A glutamate on a helix is the most distinctive feature of the site, lying against three residues of the starting nanobody's CDR2 loop. The target is a DUF4177 domain-containing protein from Bacillota, and the site also includes neighbouring strands and loops. All structures and outcomes described here were computed, and none was measured experimentally.

Target sequence: MAKRYKYESFTCINYDDMMETYNQMYAEDYQLIGYRLFKSSELYQKAVLTLYPRRKGVKKDGKGARSG

Starting nanobody: DVQLVESGGGLVQAGGSLRLSCAASGFTFSDYAMYWGRQAPGKGREWVSGISARGSSTAYASSVKGRFTISRDNAKNTLYLQMNNLKPEDTALYYCVKASRSSGGLYLDPDDNDYWGQGTQVTVSS

The two are predicted to dock like this:
Amino acid sequence: MAKRYKYESFTCINYDDMMETYNQMYAEDYQLIGYRLFKSSELYQKAVLTLYPRRKGVKKDGKGARSG
Amino acid sequence: DVQLVESGGGLVQAGGSLRLSCAASGFTFSDYAMYWGRQAPGKGREWVSGISARGSSTAYASSVKGRFTISRDNAKNTLYLQMNNLKPEDTALYYCVKASRSSGGLYLDPDDNDYWGQGTQVTVSS
């Protein structure tokens, strides 16, 4: 049975902050499949990450993925 | 419990300076982006400035850029806003805001909504 996607959302200031959060919080255990950024003001954004679990014994060394 | 306590507000003449502080507790401060928001009398809340968890990225509303500086001290769990060249339009209740994170698949309304402090009043007289 294939593993399910994991969706994480959070507030961030920009793309670089989004990627920093992914690398800090998720990248060790999850591949970044895609993302959406929603701007609600000049400096306030919501990120929605689509994540997929890495296989056991395979770890990512700080590398992020890009949408699209 | 998350707690955000703002201080440093007051009455100041136009052109003056103030430094706001926000003492944070109840969460791992260094894991979260932080914001300053404000609400002027009779107006909605607006975002003033934001800073990434490690302080590597900052952003400012166009109305304050060049006058305000956000910073953080993760060792002291404290967020700062240095406000220079203050204008009457800056009069507002200023809030410290913790960025939210949410896990929950298909919905984005988790218990991790942004957390706003009680605010500190800044009044700029002309």
């Amino acid at each position: 049975m294939a593993k399910r996607y994991k969706y994480e959302s959070f507030t961030c200031i920009n793309y670089d902050d989004m990627m920093e959060t992914y690398n800090q919080m998720y990248a060790e255990d999850y591949q970044l499949i895609g993302y959406r950024l929603f701007k609600s003001s000049e400096l306030y954004q919501k990120a929605v990450l689509t994540l997929y679990p890495r296989r056991k014994g395979v770890k990512k060394d700080g590398k992020g993925a890009r949408s699209g | 419990d998350v707690q955000l306590v703002e201080s440093g507000g007051g009455l100041v003449q136009a052109g003056g300076s103030l430094r706001l502080s926000c003492a944070a507790s109840g969460f791992t401060f260094s894991d979260y982006a932080m914001y300053w928001g404000r609400q002027a009398p009779g107006k909605g809340r607006e975002w003033v400035s934001g800073i990434s968890a490690r302080g590597s990225s900052t952003a400012y509303a166009s109305s304050v850029k060049g006058r305000f500086t956000i910073s953080r001290d993760n060792a002291k769990n404290t967020l700062y806003l240095q406000m220079n060249n203050l204008k009457p339009e800056d009069t507002a209740l200023y809030y410290c805001v913790k960025a939210s994170r949410s896990s929950g698949g298909l919905y984005l309304d988790p218990d991790d909504n942004d957390y706003w402090g009680q605010g500190t009043q800044v009044t700029v007289s002309s």

Residues are numbered sequentially along each chain, without an antibody numbering scheme. Mutations were always made in the nanobody, and each design was built on and compared with the current lead, initially the starting sequence.

## Design 1: position 53

Ala53 in CDR2, which only grazed target Asp17 and Gln24, was mutated to Thr. The modelled interface improved, and this design became the current lead. Thr53 hydrogen-bonded to target Glu20 and Gln24, probably because its hydroxyl supplied a polar partner that alanine could not. The nanobody's backbone also gained hydrogen bonds to these residues at Arg54 and Ser30, respectively.

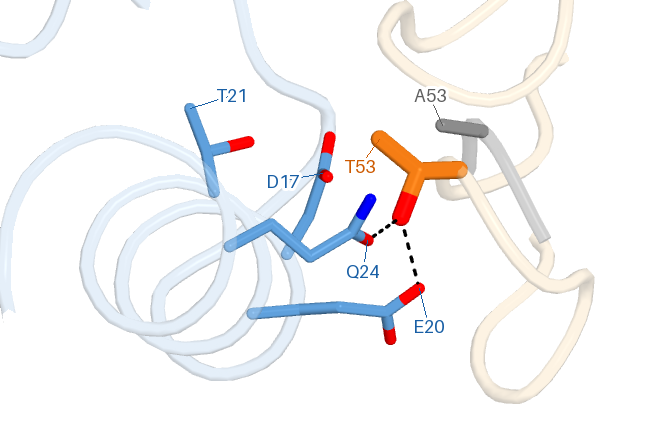
Ala53 to Thr near Asp17, Glu20 and Gln24, with the old side chain gray, the new one orange and target residues blue. The close-ups each come from a single predicted structure, whose polar contacts are dashed; the text counts only contacts that most of the models share.

## Design 2: position 54

Arg54 to Gly removed a CDR2 side chain that rested against target Glu20. The mutation was predicted to be strongly deleterious. The backbone hydrogen bond to Glu20 survived, but the packing disappeared, and nanobody Tyr35 and Ala59 lost contact with target Leu43. Losing a positive charge beside the glutamate, together with a more flexible loop, may have been responsible.

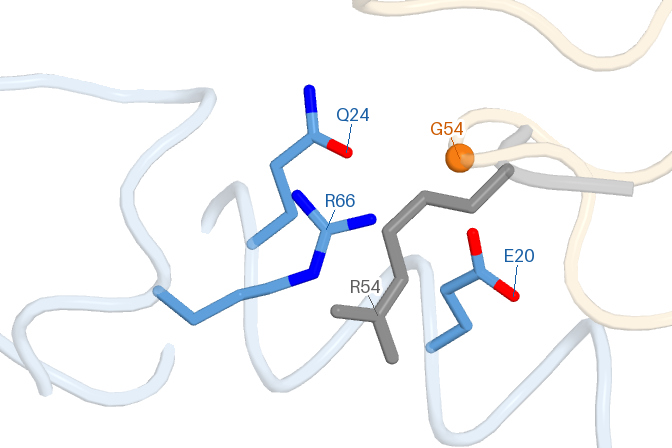
Arg54 to Gly, with target Glu20, Gln24 and Arg66.

## Design 3: position 108

In CDR3, Leu108 lay against target Phe38, Lys46 and Val48 and was replaced with Gly. The modelled interface deteriorated. Gly108 made no lasting contact, and a new backbone hydrogen bond from nanobody Gly105 to target Tyr7 apparently could not make up for the lost hydrophobic cover.

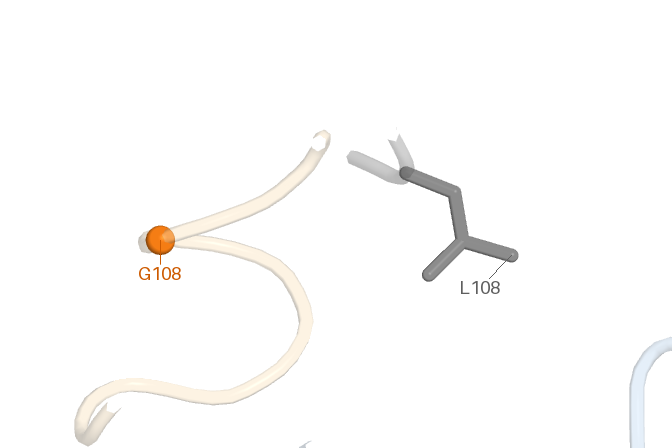
Leu108 to Gly, with the old binder laid onto the new pose and no target residue close enough to draw.

## Design 4: position 114

Asp114 to Ala changed a CDR3 residue that hydrogen-bonded to target Thr11 and Tyr44 and also packed against the latter. This was predicted to be deleterious. Alanine merely brushed Tyr44, and nanobody Tyr35 lost its packing on that ring. The carboxylate probably mattered as an acceptor for the two target hydroxyls.

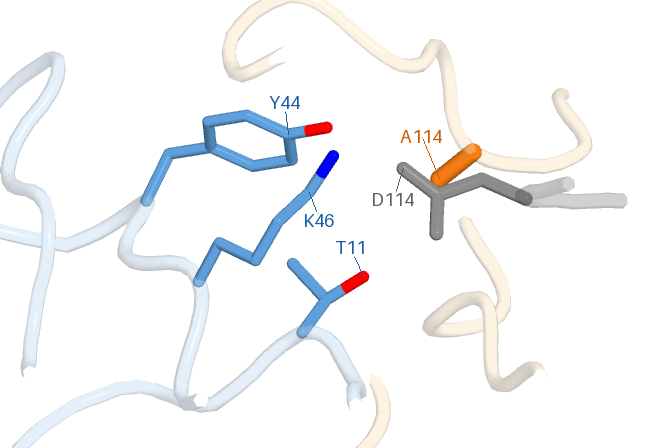
Asp114 to Ala, with target Thr11, Tyr44 and Lys46.

## Design 5: position 35

Tyr35 of CDR1 was mutated to Val. The tyrosine had packed against target Thr11, Ile13, Leu43 and Tyr44 and hydrogen-bonded to the backbone of Cys12 and Ile13. The modelled interface deteriorated severely, leaving no reliable binding pose. Valine presumably lacked the reach to fill this space, and it had no hydroxyl for the backbone.

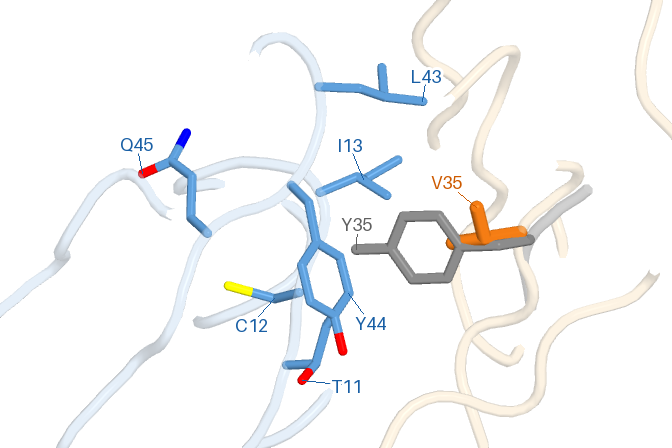
Tyr35 to Val amid target Thr11, Cys12, Ile13, Leu43 and Tyr44.

## Design 6: position 111

Asp111 to Asn altered a CDR3 residue with no persistent target contact. The predicted effect was strongly deleterious. Asn111 also stayed clear of the target, while nanobody Tyr35 lost its packing on target Leu43, and nanobody Leu108 on target Val48. The contacts did not explain why so modest a mutation cost so much.

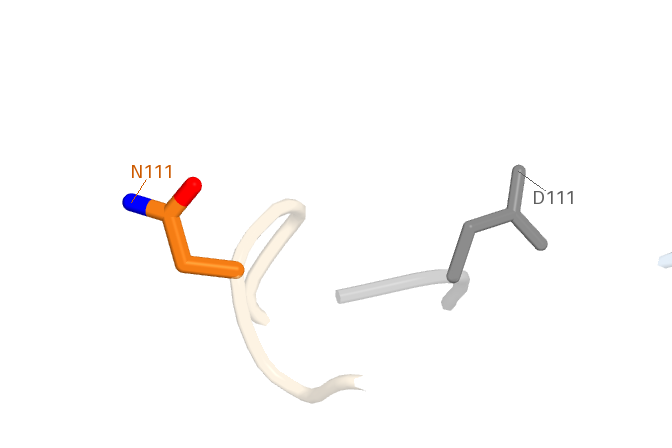
Asp111 to Asn, with the old binder laid onto the new pose and no target residue within drawing range.

## Design 7: positions 52, 103 and 111

This design combined Ser52 to His, Ser103 to Gly and Asp111 to Phe. Ser52 had touched target Asp17 and hydrogen-bonded to Glu20, Ser103 had skimmed target Lys6, Tyr7 and Glu8, and Asp111 had no regular partner. Together the mutations were predicted to be highly deleterious, and no convincing pose emerged. Histidine may have crowded the helix, but its effect could not be separated from the others.

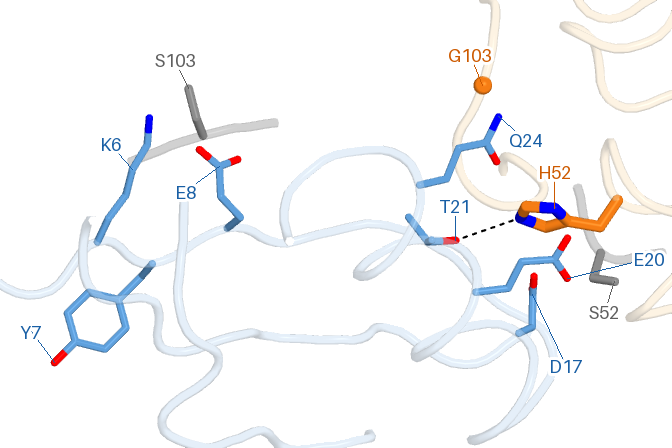
Ser52 to His and Ser103 to Gly, with target Asp17, Glu20 and Lys6 to Glu8.

## Design 8: positions 31, 50 and 114

Asp31 to Phe, Gly50 to Leu and Asp114 to Glu were introduced together. Asp31 had rested on target Met25, Gly50 had lightly touched Ile13, and Asp114 had bonded to Thr11 and Tyr44. The modelled interface deteriorated sharply, with no dependable pose. All three residues grew, so crowding was plausible, though its source was unresolved.

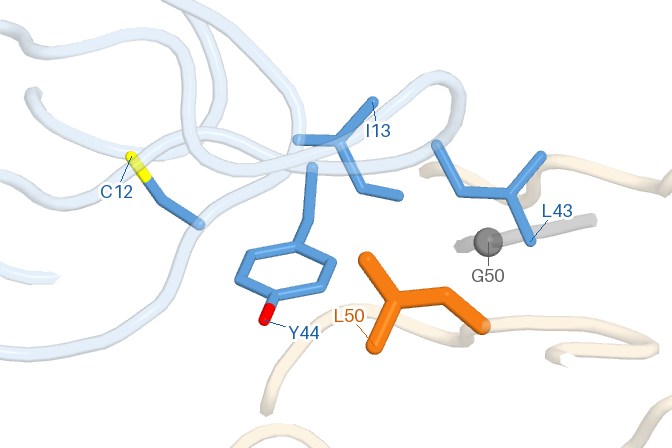
Gly50 to Leu, with target Cys12, Ile13, Leu43 and Tyr44.

## Design 9: position 59

Ala59 in CDR2, which packed against target Ile13 and Leu43, became Ser. Small as it was, the mutation was predicted to be strongly deleterious, and the nanobody could not be placed with confidence. A hydroxyl was probably poorly tolerated against these two aliphatic side chains, which offered it no hydrogen-bonding partner.

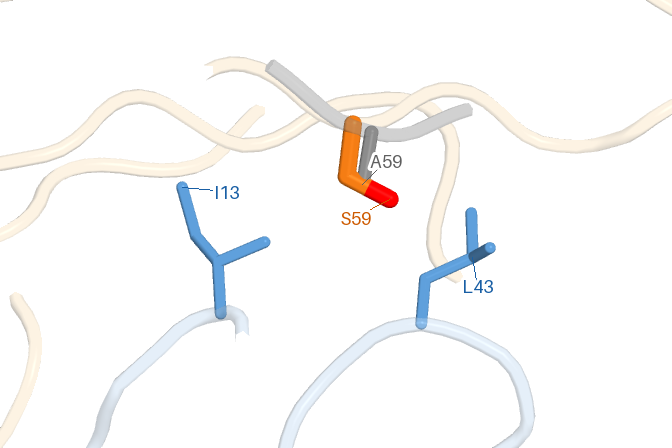
Ala59 to Ser beside target Ile13 and Leu43.

## Design 10: positions 103, 106 and 108

Ser103 to Arg, Leu106 to Met and Leu108 to Lys all fell in CDR3. The serine had grazed target Lys6, Tyr7 and Glu8, Leu106 had lain on Tyr7, and Leu108 on Phe38, Lys46 and Val48. A large deterioration of the modelled interface followed, without a credible pose. New positive charges near the target's lysines may have contributed, although no mutation was tested alone.

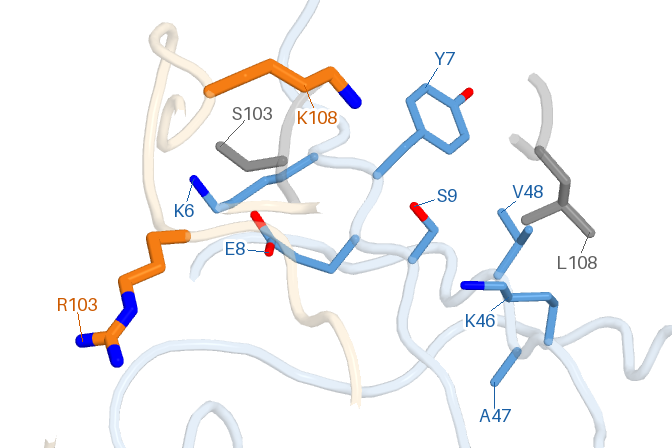
Leu108 to Lys and Ser103 to Arg, laid onto the earlier pose, with target Lys6, Glu8, Lys46 and Val48.

## Design 11: position 50

Gly50 of CDR2, in marginal contact with target Ile13, was mutated to Glu. This was predicted to be severely deleterious, and no reliable pose was found. There was probably too little room for a long side chain, and burying a charge beside isoleucine would have added to the cost.

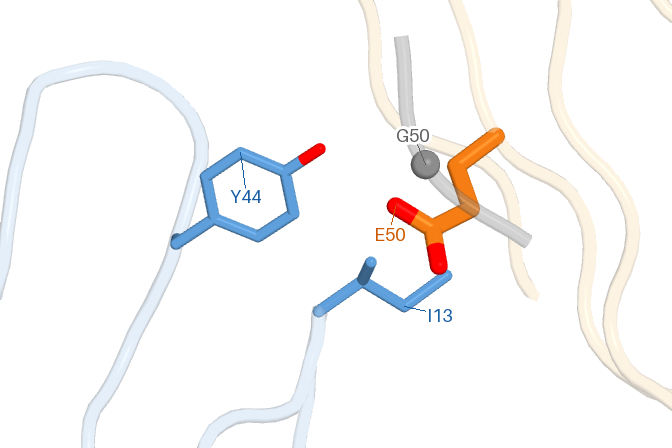
Gly50 to Glu, with target Ile13 and Tyr44.

## Design 12: positions 103, 104 and 111

The mutations were Ser103 to Asp, Gly104 to Ser and Asp111 to Ala. Ser103 had brushed target Lys6, Tyr7 and Glu8, Gly104 had paired backbone to backbone with Tyr7, and Asp111 had no stable contact. The modelled interface deteriorated. Asp103 sat close to the like charge of target Glu8, Ser104 lost the pairing, and Ala111 remained out of contact. Repulsion was a plausible but unisolated cause. The loss was milder than with Asn111 alone, so removing the charge at 111 did not always carry a large penalty.

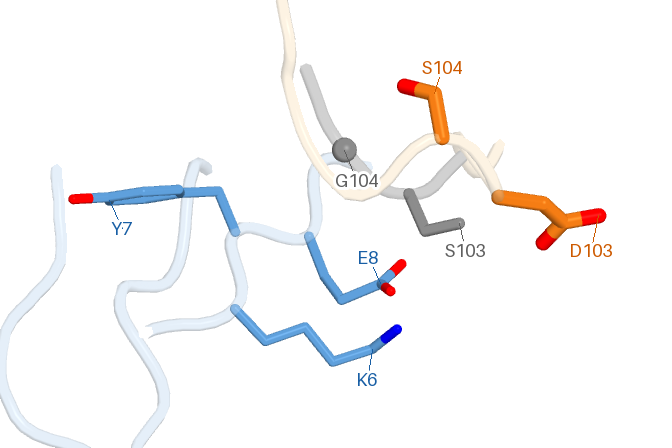
Ser103 to Asp and Gly104 to Ser, with target Lys6, Tyr7 and Glu8.

## Design 13: positions 53, 101 and 103

Thr53 to Tyr was combined with Arg101 to Phe and Ser103 to Arg. Thr53 had bonded to target Glu20 and Gln24, Arg101 had packed against Phe10 and Met25, and Ser103 had lain loosely beside Lys6, Tyr7 and Glu8. The set was predicted to be highly deleterious and gave no trustworthy pose. Tyrosine may have been too bulky to reproduce the threonine's bonds, but either other mutation could have been responsible.

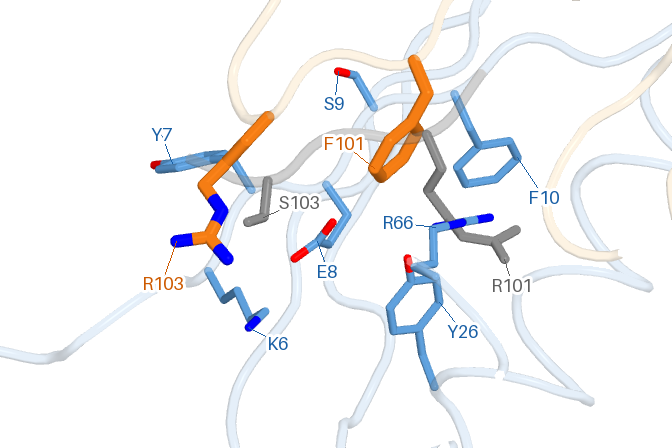
Arg101 to Phe and Ser103 to Arg, with target Lys6 to Phe10 and Tyr26.

## Design 14: positions 50, 101 and 111

Gly50 to Asn, Arg101 to Leu and Asp111 to Ser replaced, respectively, a faint contact with target Ile13, packing on Phe10 and Met25, and a residue without steady contacts. The modelled interface deteriorated greatly, and the pose was uncertain. Every side chain tried at position 50 had now accompanied this result, consistent with a lack of space, although only Glu was tested alone.

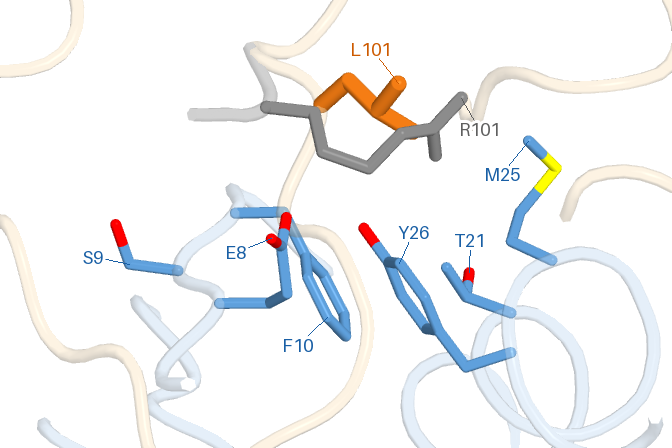
Arg101 to Leu, laid onto the earlier pose, with target Phe10, Thr21, Met25 and Tyr26.

## Design 15: positions 52, 103 and 114

This design carried Ser52 to Thr, Ser103 to Gly and Asp114 to Asn. Ser52 had engaged target Asp17 and Glu20, Ser103 had skimmed Lys6, Tyr7 and Glu8, and Asp114 had bonded to Thr11 and Tyr44. The predicted effect was strongly deleterious, with no well-defined pose. Conservative mutations may have disturbed closely fitted hydrogen bonds, but their individual shares remained unknown.

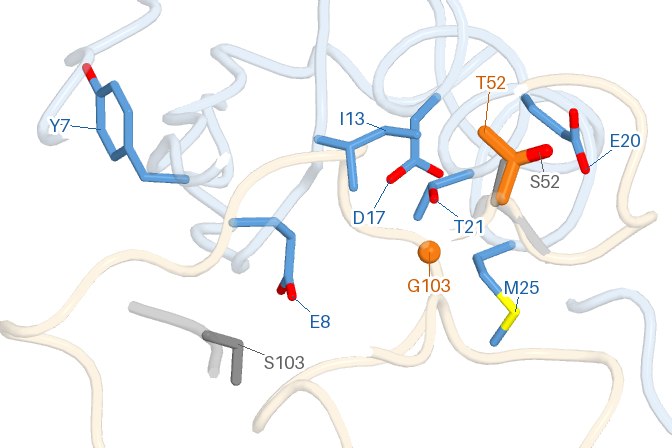
Ser52 to Thr and Ser103 to Gly, laid onto the earlier pose, with target Tyr7, Glu8, Asp17 and Glu20.

## Design 16: position 100

Ser100 in CDR3 was mutated to Gln. It had paired with the backbone of target Thr11 and formed further hydrogen bonds to Thr11 and Lys46. The modelled interface deteriorated. Gln100 only grazed target Ser9, Phe10 and Thr11, so it appeared to give up the serine's bonds without gaining useful packing.

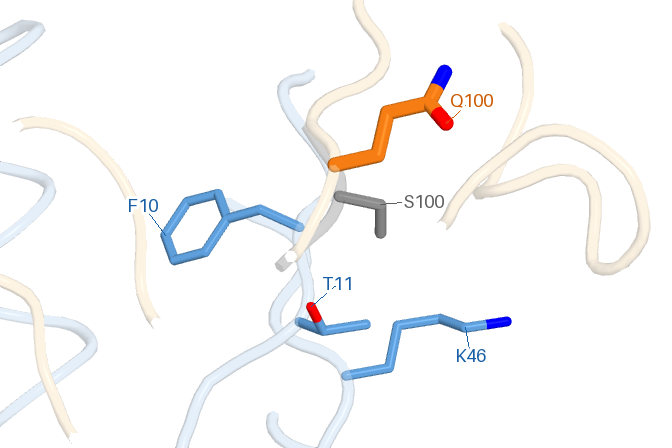
Ser100 to Gln, with target Phe10, Thr11 and Lys46.

## Design 17: position 100

Ser100 to Trp replaced the same serine, with its bonds to target Thr11 and Lys46. The mutation was predicted to be beneficial, and the design became the current lead, retaining Thr53. Trp100 kept the backbone pairing with Thr11 and packed against target Phe10. Unlike glutamine, the broad indole ring probably buried enough surface to outweigh the lost side-chain bonds. Nearby, nanobody Ser102 and Gly104 gained hydrogen bonds to target Glu8, while Gly104 released Tyr7 and nanobody Leu108 left Phe38.

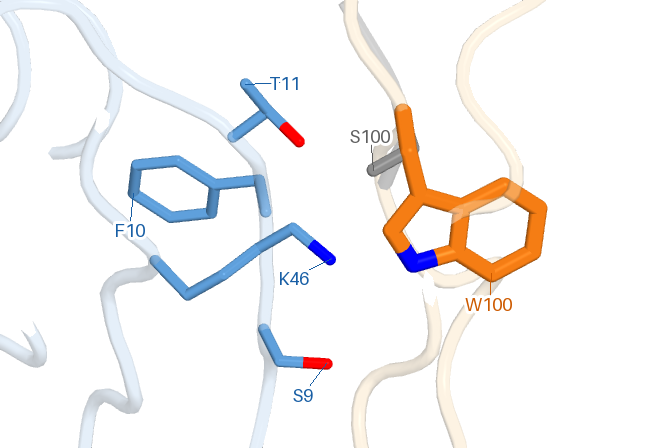
Ser100 to Trp, with target Ser9, Phe10, Thr11 and Lys46.

## Design 18: positions 57, 102 and 104

Ser57 to Thr in CDR2 accompanied Ser102 to Gln and Gly104 to Asp in CDR3. Ser57 had hydrogen-bonded to target Asn14, Ser102 to Glu8 and the Ser9 backbone, and Gly104 through its backbone to Glu8. The modelled interface improved, and all three mutations entered the current lead. Thr57 packed against target Ile13 and Asp17, Gln102 kept the backbone pairing with Ser9, Asp104 restored that with Tyr7, and nanobody Ser103 bonded to Glu8. The added methyl group and the longer pairing may both have helped, but neither was isolated.

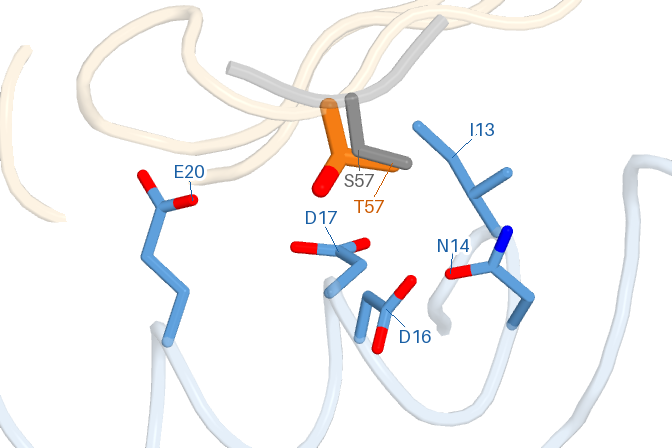
Ser57 to Thr, with target Ile13, Asn14 and Asp17.

## The final design and the needs of the site

Design 18 was the best overall. It carried Thr53, Thr57, Trp100, Gln102 and Asp104, and its confidently modelled interface was greatly improved over the start.

Final nanobody: DVQLVESGGGLVQAGGSLRLSCAASGFTFSDYAMYWGRQAPGKGREWVSGISTRGSTTAYASSVKGRFTISRDNAKNTLYLQMNNLKPEDTALYYCVKAWRQSDGLYLDPDDNDYWGQGTQVTVSS

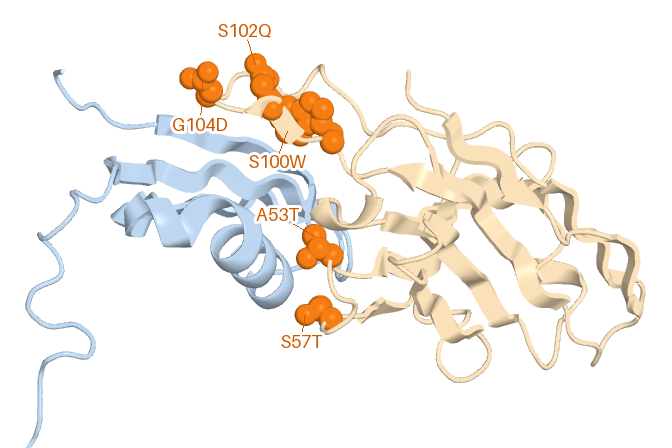
The final complex, with the target pale blue, the nanobody pale orange and the side chains that differ from the start as orange spheres.

The predictions favored three connected features. On the helix, target Glu20 and Gln24 suited small hydroxyl-bearing residues at nanobody positions 52, 53 and 56, supported by Arg54. The patch around target Ile13, Leu43 and Tyr44 suited the aromatic rings of Tyr35 and framework Trp47, a small nonpolar Ala59 and no side chain at position 50, with Asp114 bonding to target Thr11 and Tyr44. Along the strand, the preferred design paired the backbone of positions 100, 102 and 104 with target Thr11, Ser9 and Tyr7, while Trp100 and Arg101 covered Phe10.

The predictions disfavored truncating Tyr35, Arg54 or Asp114, placing polar groups at 50 or 59, and using glutamine at 100. They also favored keeping Leu108 and Asp111, although neither made a steady contact in the final model. More tentatively, they argued against bulky residues at 52 or 53 and an acid at 103, beside target Glu8.